User: The target is a DUF3846 domain-containing protein from Clostridium.

Target sequence: MKTLIRFKFSPDTNIFKEGIYNLTDLGAFLENSLYEAQNVSQNKIANVLIFDEDYTLIQSIKLNPNCPKYTLASLKSTYKVVIIGDGDVYISKKQE

Starting minibinder sequence: MSIKELEQMIRNYRDQLANITQNQKLVKEKLQAVQALIRQGMASKERYRKVRMYKRMNKNLFMSRASKLAEIAEIKAMIAEMEQ

The two are predicted to dock like this:
Amino acid sequence: MKTLIRFKFSPDTNIFKEGIYNLTDLGAFLENSLYEAQNVSQNKIANVLIFDEDYTLIQSIKLNPNCPKYTLASLKSTYKVVIIGDGDVYISKKQE
Amino acid sequence: MSIKELEQMIRNYRDQLANITQNQKLVKEKLQAVQALIRQGMASKERYRKVRMYKRMNKNLFMSRASKLAEIAEIKAMIAEMEQ
């Protein structure tokens, strides 16, 4: 049984809790696009870490409750997004 | 590449190490807390899932830390060679 949760973009699934998210199926959605992360919880912290396939830390962001949106590094389907903490992380495509 | 530029890379990598270490501490605390609940008889599928998840997070953080330490050691060796 796999415990890895896949990262999927939709209006109803853009809020992510603590977990490890594999981007394997998202290549086309990631191409030429930047994404933003925002902790939308009222009083919980979330740390967002992005690793490449070789475990290199690409980005680490501490998201305070109700923080503004932060731009994520350019994502690749080989990366992993790791969320640590009890916050609720809203991930959306960055508009121009 | 100059020694000054290499020293700046080491400083940047040390900042990344501090962040990795802080997250390692947080994940270890969370793992210990869930394991304590399981020992107290409050086991569940969700709690075992969290144990596996936190252990996997620890592996990712450990590998990333080891990679940064190796890079710093390599840069220090380069600086030492340039100063001979």

Advisor: All structures and binding outcomes here are computed predictions, not assay measurements.

User: Is M53Y+L61K in the binder a favourable change for binding the target?

Advisor: No, it is predicted to be very unfavourable, so the starting design remains the baseline. On binder helix 2, M53 rests against target E18 and I20, while L61 grazes target L49 and F51. The mutant cannot be placed reliably. A bulky ring or a charge near hydrophobic residues could be responsible, but their effects cannot be separated.

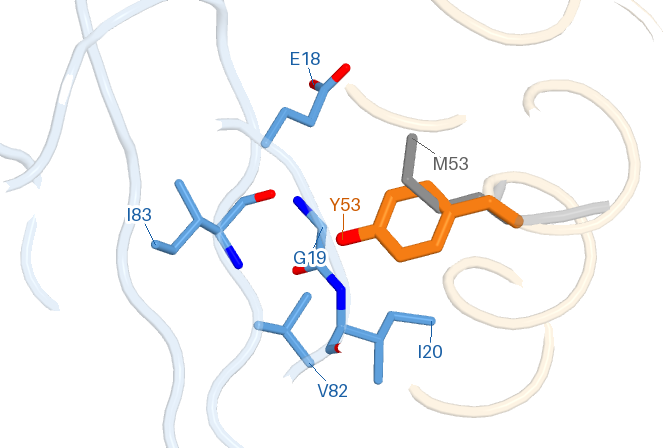
M53Y laid onto the baseline's pose near target E18, I20 and V82, with the old side chain gray, the new one orange and target residues blue. These views use one predicted model apiece and draw its polar contacts as dashes; the text goes by what most predictions agree on, which may be fewer bonds.

User: What would you expect from S67A?

Advisor: Expect roughly unchanged binding. Neither serine nor alanine at this helix 2 position keeps a lasting contact with the target, so the hydroxyl seems dispensable in this baseline. Binder N60 loses contact with target F51 at no evident cost. The mutation is not kept.

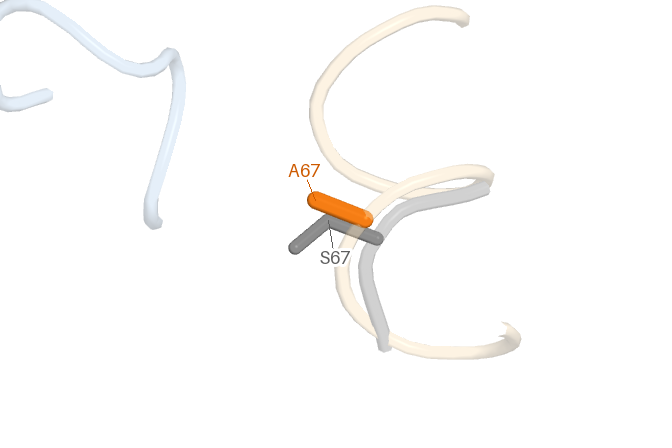
S67A, with no target residue near enough to be drawn.

User: How would you describe the impact of R49Y+Y54H?

Advisor: Strongly negative, by prediction, and both are dropped. On helix 2, R49 only brushes target I5, but Y54 lies against target E18 and hydrogen-bonds to it. The shorter histidine may fail to reach E18, though the mutant has no dependable pose and R49Y could also contribute.

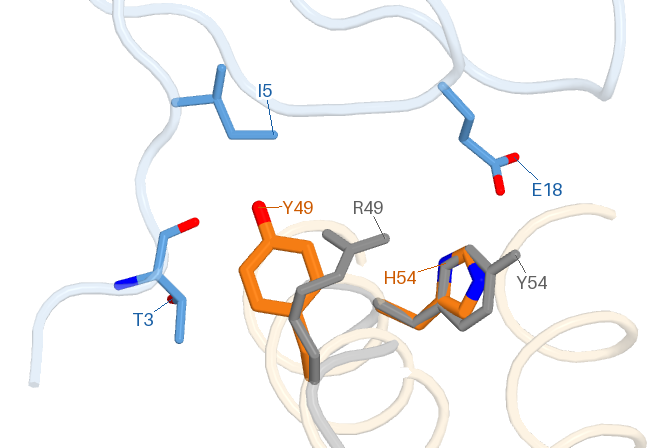
R49Y+Y54H laid onto the baseline's pose, with target T3, I5 and E18.

User: After R56F, does the binder attach better?

Advisor: No, it is predicted to attach less well, so R56 stays. Phenylalanine keeps this helix 2 position's contact with target I20 and adds target L4, while binder N60 loses target F51. That same loss is tolerated with S67A, so the contacts do not readily explain the decline.

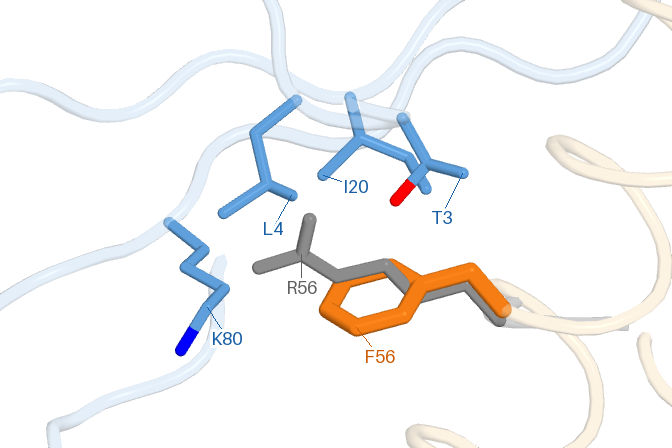
R56F with target L4, I20 and K80.

User: Does M57I cost us anything in binding?

Advisor: Yes, predicted binding weakens, and the baseline stands. M57 on helix 2 lies across target G19, I20, V82 and I84, a largely hydrophobic strand surface. Isoleucine keeps all but G19, and binder K30 stops nestling against target E18. A shorter, branched side chain probably follows this surface less closely than flexible methionine.

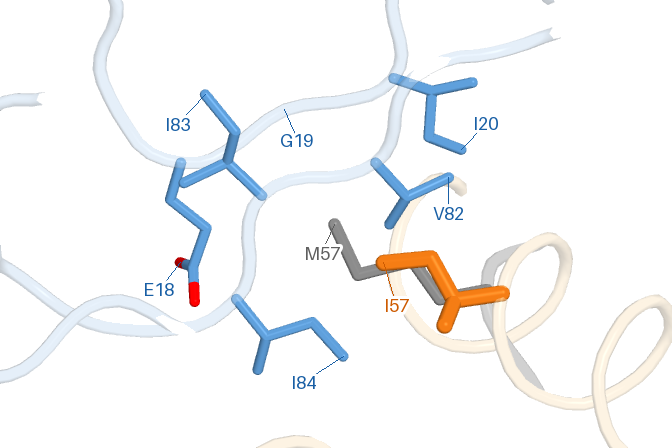
M57I with target G19, I20, V82 and I84.

User: Is N23Y+M63F expected to increase affinity?

Advisor: No, little change is expected, and neither is kept. On helix 1, N23 touches target L49 and I84; tyrosine keeps L49 and trades I84 for target N47 and S60. On helix 2, F63 meets target Y55 as M63 does. Both sites appear to have room for a ring, although opposing effects could be cancelling.

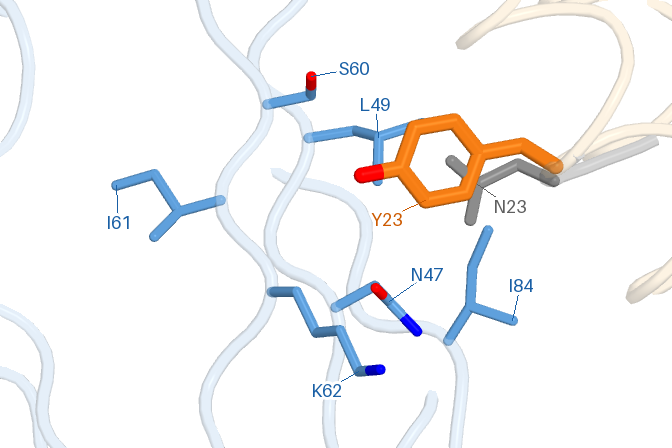
N23Y with target N47, L49, S60 and I84.

User: Is M57L a favourable change?

Advisor: No, the prediction is very unfavourable, so M57 stays. Leucine holds target V82 and I84 and reaches F51, but gives up G19 and I20. Binder K50 gains a salt bridge to target E18 while binder K30 loses its packing there. Together with M57I, this suggests that hydrophobicity is not enough and methionine's unbranched shape matters.

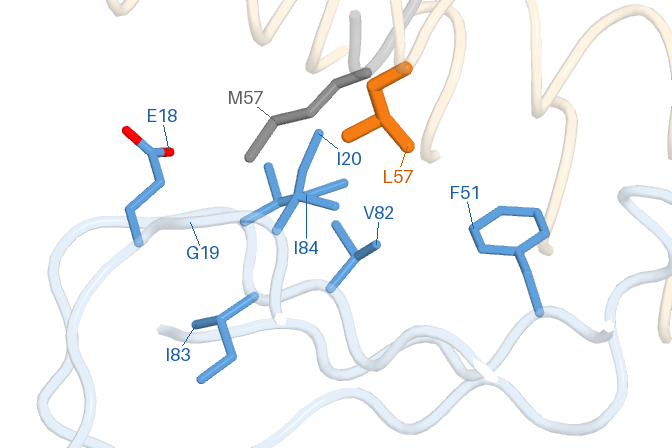
M57L with target G19, I20, F51, V82 and I84.

User: What would you expect if K30Q were applied?

Advisor: Expect weaker binding, likely. K30 on helix 1 lies against target E18 and forms salt bridges with it and target D86. Glutamine hydrogen-bonds to E18 and touches target I84, and the binder sits differently. A neutral amide cannot form salt bridges, so the charge probably helps position the binder. The baseline keeps K30.

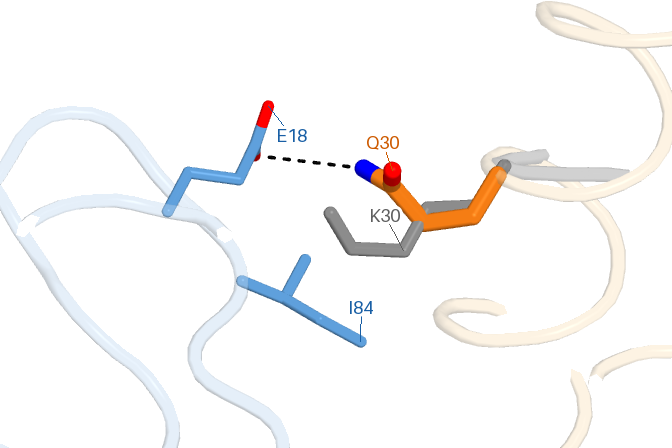
K30Q with target E18 and I84, the old binder laid onto the new pose.

User: How would you describe the impact of N23E?

Advisor: Strongly negative, according to the prediction, so it is discarded. Binder N23 sits against target L49 and I84, whereas the mutant finds no reliable placement. One plausible reason is the cost of shielding a charged carboxylate from water beside those hydrophobic side chains, a cost that uncharged asparagine and tyrosine would largely avoid.

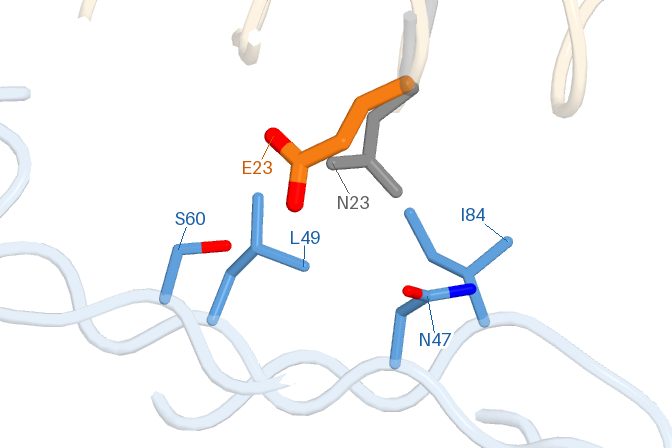
N23E laid onto the baseline's pose, with target N47, L49, S60 and I84.

User: Does the binder attach better after K30Y+N60H?

Advisor: No, it is predicted to attach far less well, and the baseline is unchanged. Binder Y30 touches target I84 but loses lysine's salt bridges to target E18 and D86. On helix 2, H60 keeps asparagine's contacts with target F51 and Y55 and adds K80. Given K30Q, the lost charge is a reasonable suspect, but histidine may share the blame.

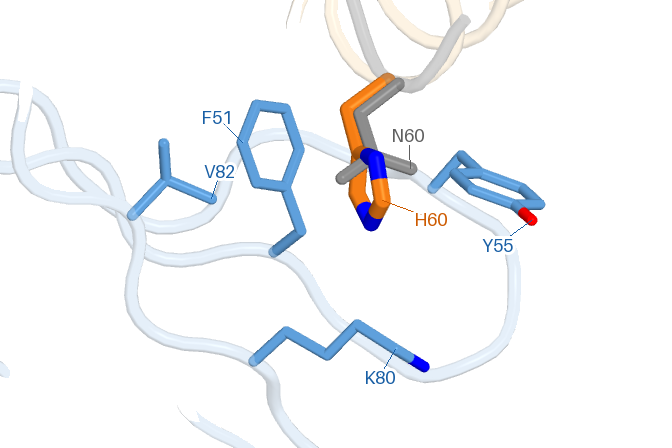
N60H with target F51, Y55, K80 and V82.

User: Does R49M+S64A cost any binding?

Advisor: No cost; predicted binding holds, though neither is carried forward. Binder position 49 stays peripheral, skimming target T3 instead of I5. On helix 2, A64 still meets target F51 but lacks serine's hydrogen bond to the target Y55 backbone, and binder N23 loses target L49. That hydrogen bond therefore seems inessential.

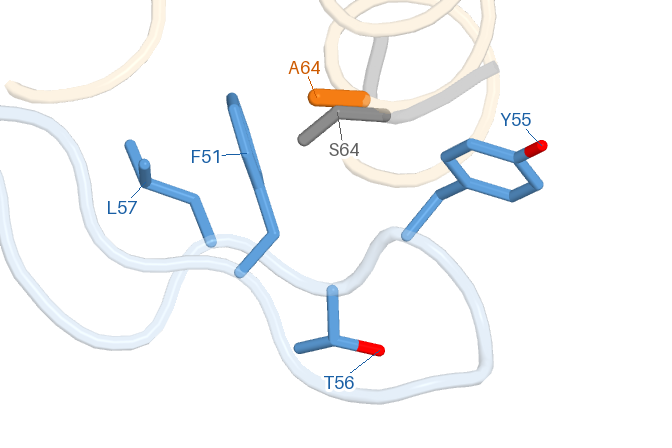
S64A with target F51, Y55, T56 and L57.

User: Is M53R+M63N expected to increase affinity?

Advisor: No, a large decrease is expected, and both are dropped. The binder adopts another pose, in which R53 meets target I20 and Y55 rather than E18 and I20. Binder N63 has no stable contact, whereas M63 leans on target Y55. Both mutations make a hydrophobic contact residue polar, and either could drive the loss.

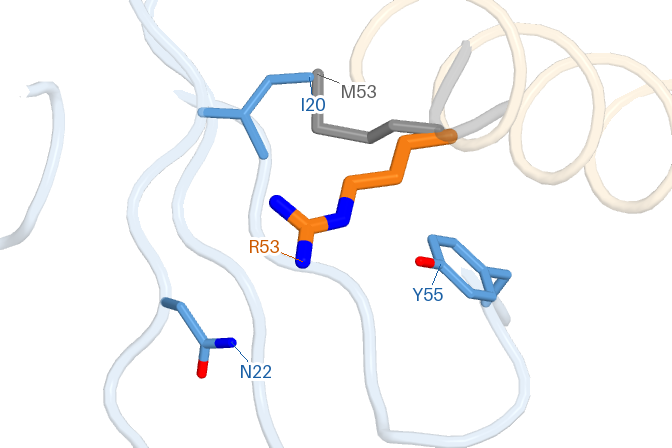
M53R with target I20, N22 and Y55, the old binder laid onto the new pose.

User: Is M53G+K59L favourable for binding?

Advisor: No, it is computed to be very unfavourable, so the baseline stands. Glycine removes the side chain that meets target E18 and I20, leaving only glancing contact with target M1 and I20. Binder M57 also loses target I84. On helix 2, K59L removes just a faint contact with target Y55, so M53G seems the likelier cause, though it is not isolated.

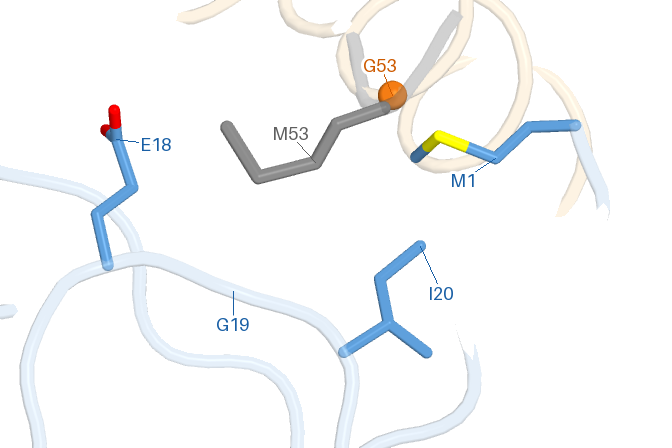
M53G with target M1, E18, G19 and I20.

User: What would you expect from M53F alone?

Advisor: Expect much weaker binding. The ring keeps target E18 and I20 and adds G19 and V82, while binder S64 gains a backbone-to-backbone hydrogen bond with target Y55 and contact with T56. On helix 1, however, N23 and V27 lose target I84, and K30 loses its packing against E18. The added bulk may gain local contact at the other helix's expense. M53 stays.

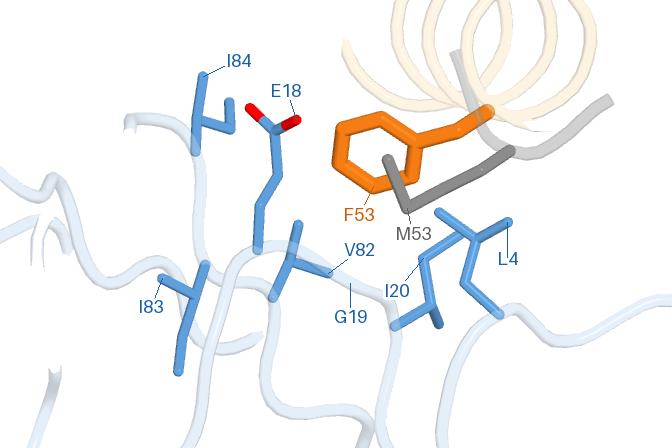
M53F with target E18, G19, I20, V82 and I84.

User: How would you describe the impact of L26M?

Advisor: Negligible, by prediction, and it is not kept. Leucine and methionine both rest on target I84 from helix 1, and binder N23 gains a hydrogen bond to target N47 without evident benefit. Either hydrophobic side chain seems able to cover this spot.

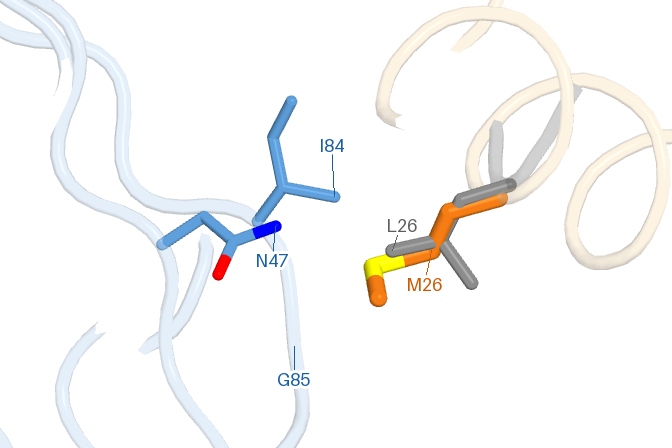
L26M with target N47, I84 and G85.

User: After S64G, does the binder attach better?

Advisor: Yes, it is predicted to attach better, and this mutant becomes the baseline. Glycine gives up serine's packing against target F51 and its hydrogen bond to the Y55 backbone, only grazing those residues. Elsewhere, hydrogen bonds form from binder N23 to target N47, binder S67 to target T56, and binder K68 to the target L57 backbone, while N23 loses target L49. Removing the side chain may let helix 2 settle closer, which alanine's methyl group might still prevent.

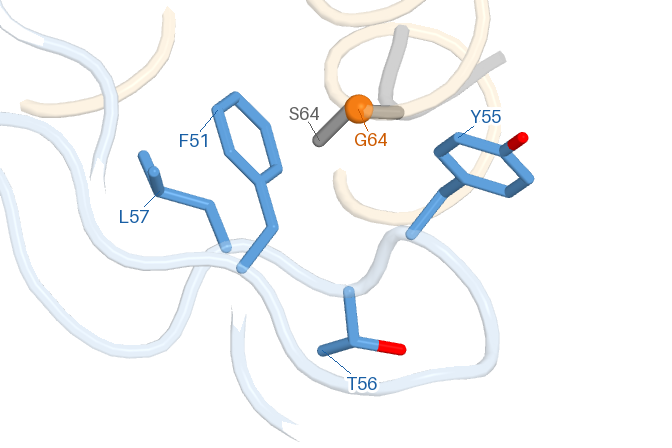
S64G with target F51, Y55, T56 and L57.

User: Does adding N19S+N60I cost us anything?

Advisor: No, it gains predicted binding, and both join S64G in the baseline. On helix 1, S19 preserves asparagine's hydrogen bond to target S60. Binder I60 keeps target F51 and Y55 and adds I20 and V82. Binder Q16 gains a hydrogen bond to the target I58 backbone, and binder N23 regains target L49. Isoleucine plausibly suits this hydrophobic patch better than a polar amide, but neither mutation can be credited alone.

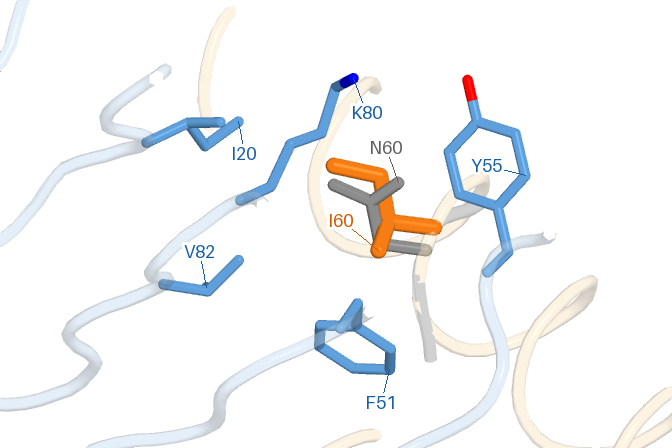
N60I with target I20, F51, Y55 and V82.

User: Which design is best overall?

Advisor: The one carrying N19S+N60I+S64G. It is predicted to bind far better than the start, and its interface is modelled with confidence.

Final sequence: MSIKELEQMIRNYRDQLASITQNQKLVKEKLQAVQALIRQGMASKERYRKVRMYKRMNKILFMGRASKLAEIAEIKAMIAEMEQ

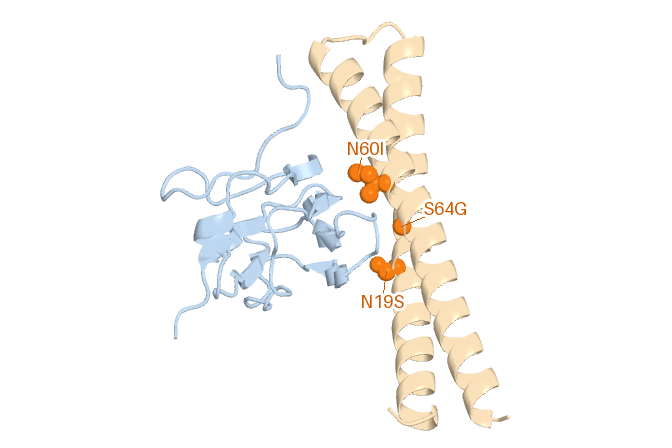
The whole final complex, with the target pale blue, the binder pale orange and the side chains that differ from the start as orange spheres.

User: What does this target want from a binder?

Advisor: The predictions favour two helices covering the target's hydrophobic strand surface, with polar contacts around it. On helix 2, they favour methionine at 57, over target G19, I20, V82 and I84, and at 53, beside target E18. Isoleucine at 60, seen only alongside S19, spans target I20, F51, Y55 and V82, while binder M63 covers Y55 and binder R56 meets I20. Glycine is favoured at 64, where it comes with hydrogen bonds from binder S67 and K68 to the target loop at T56 and L57.

On helix 1, hydrophobic L26 and V27 cover target I84, binder I20 meets target L57, and the uncharged polar Q16, S19 and N23 hydrogen-bond to the target's strands. The acidic target residues E18 and D86 favour a positive charge at binder position 30, with binder Y54 also hydrogen-bonding to E18.

The predictions argue against branched side chains at 57, phenylalanine at 53 or 56, glutamate at 23 and removing the charge at 30. They favour a fit that keeps both helices seated over extra contact at any single position.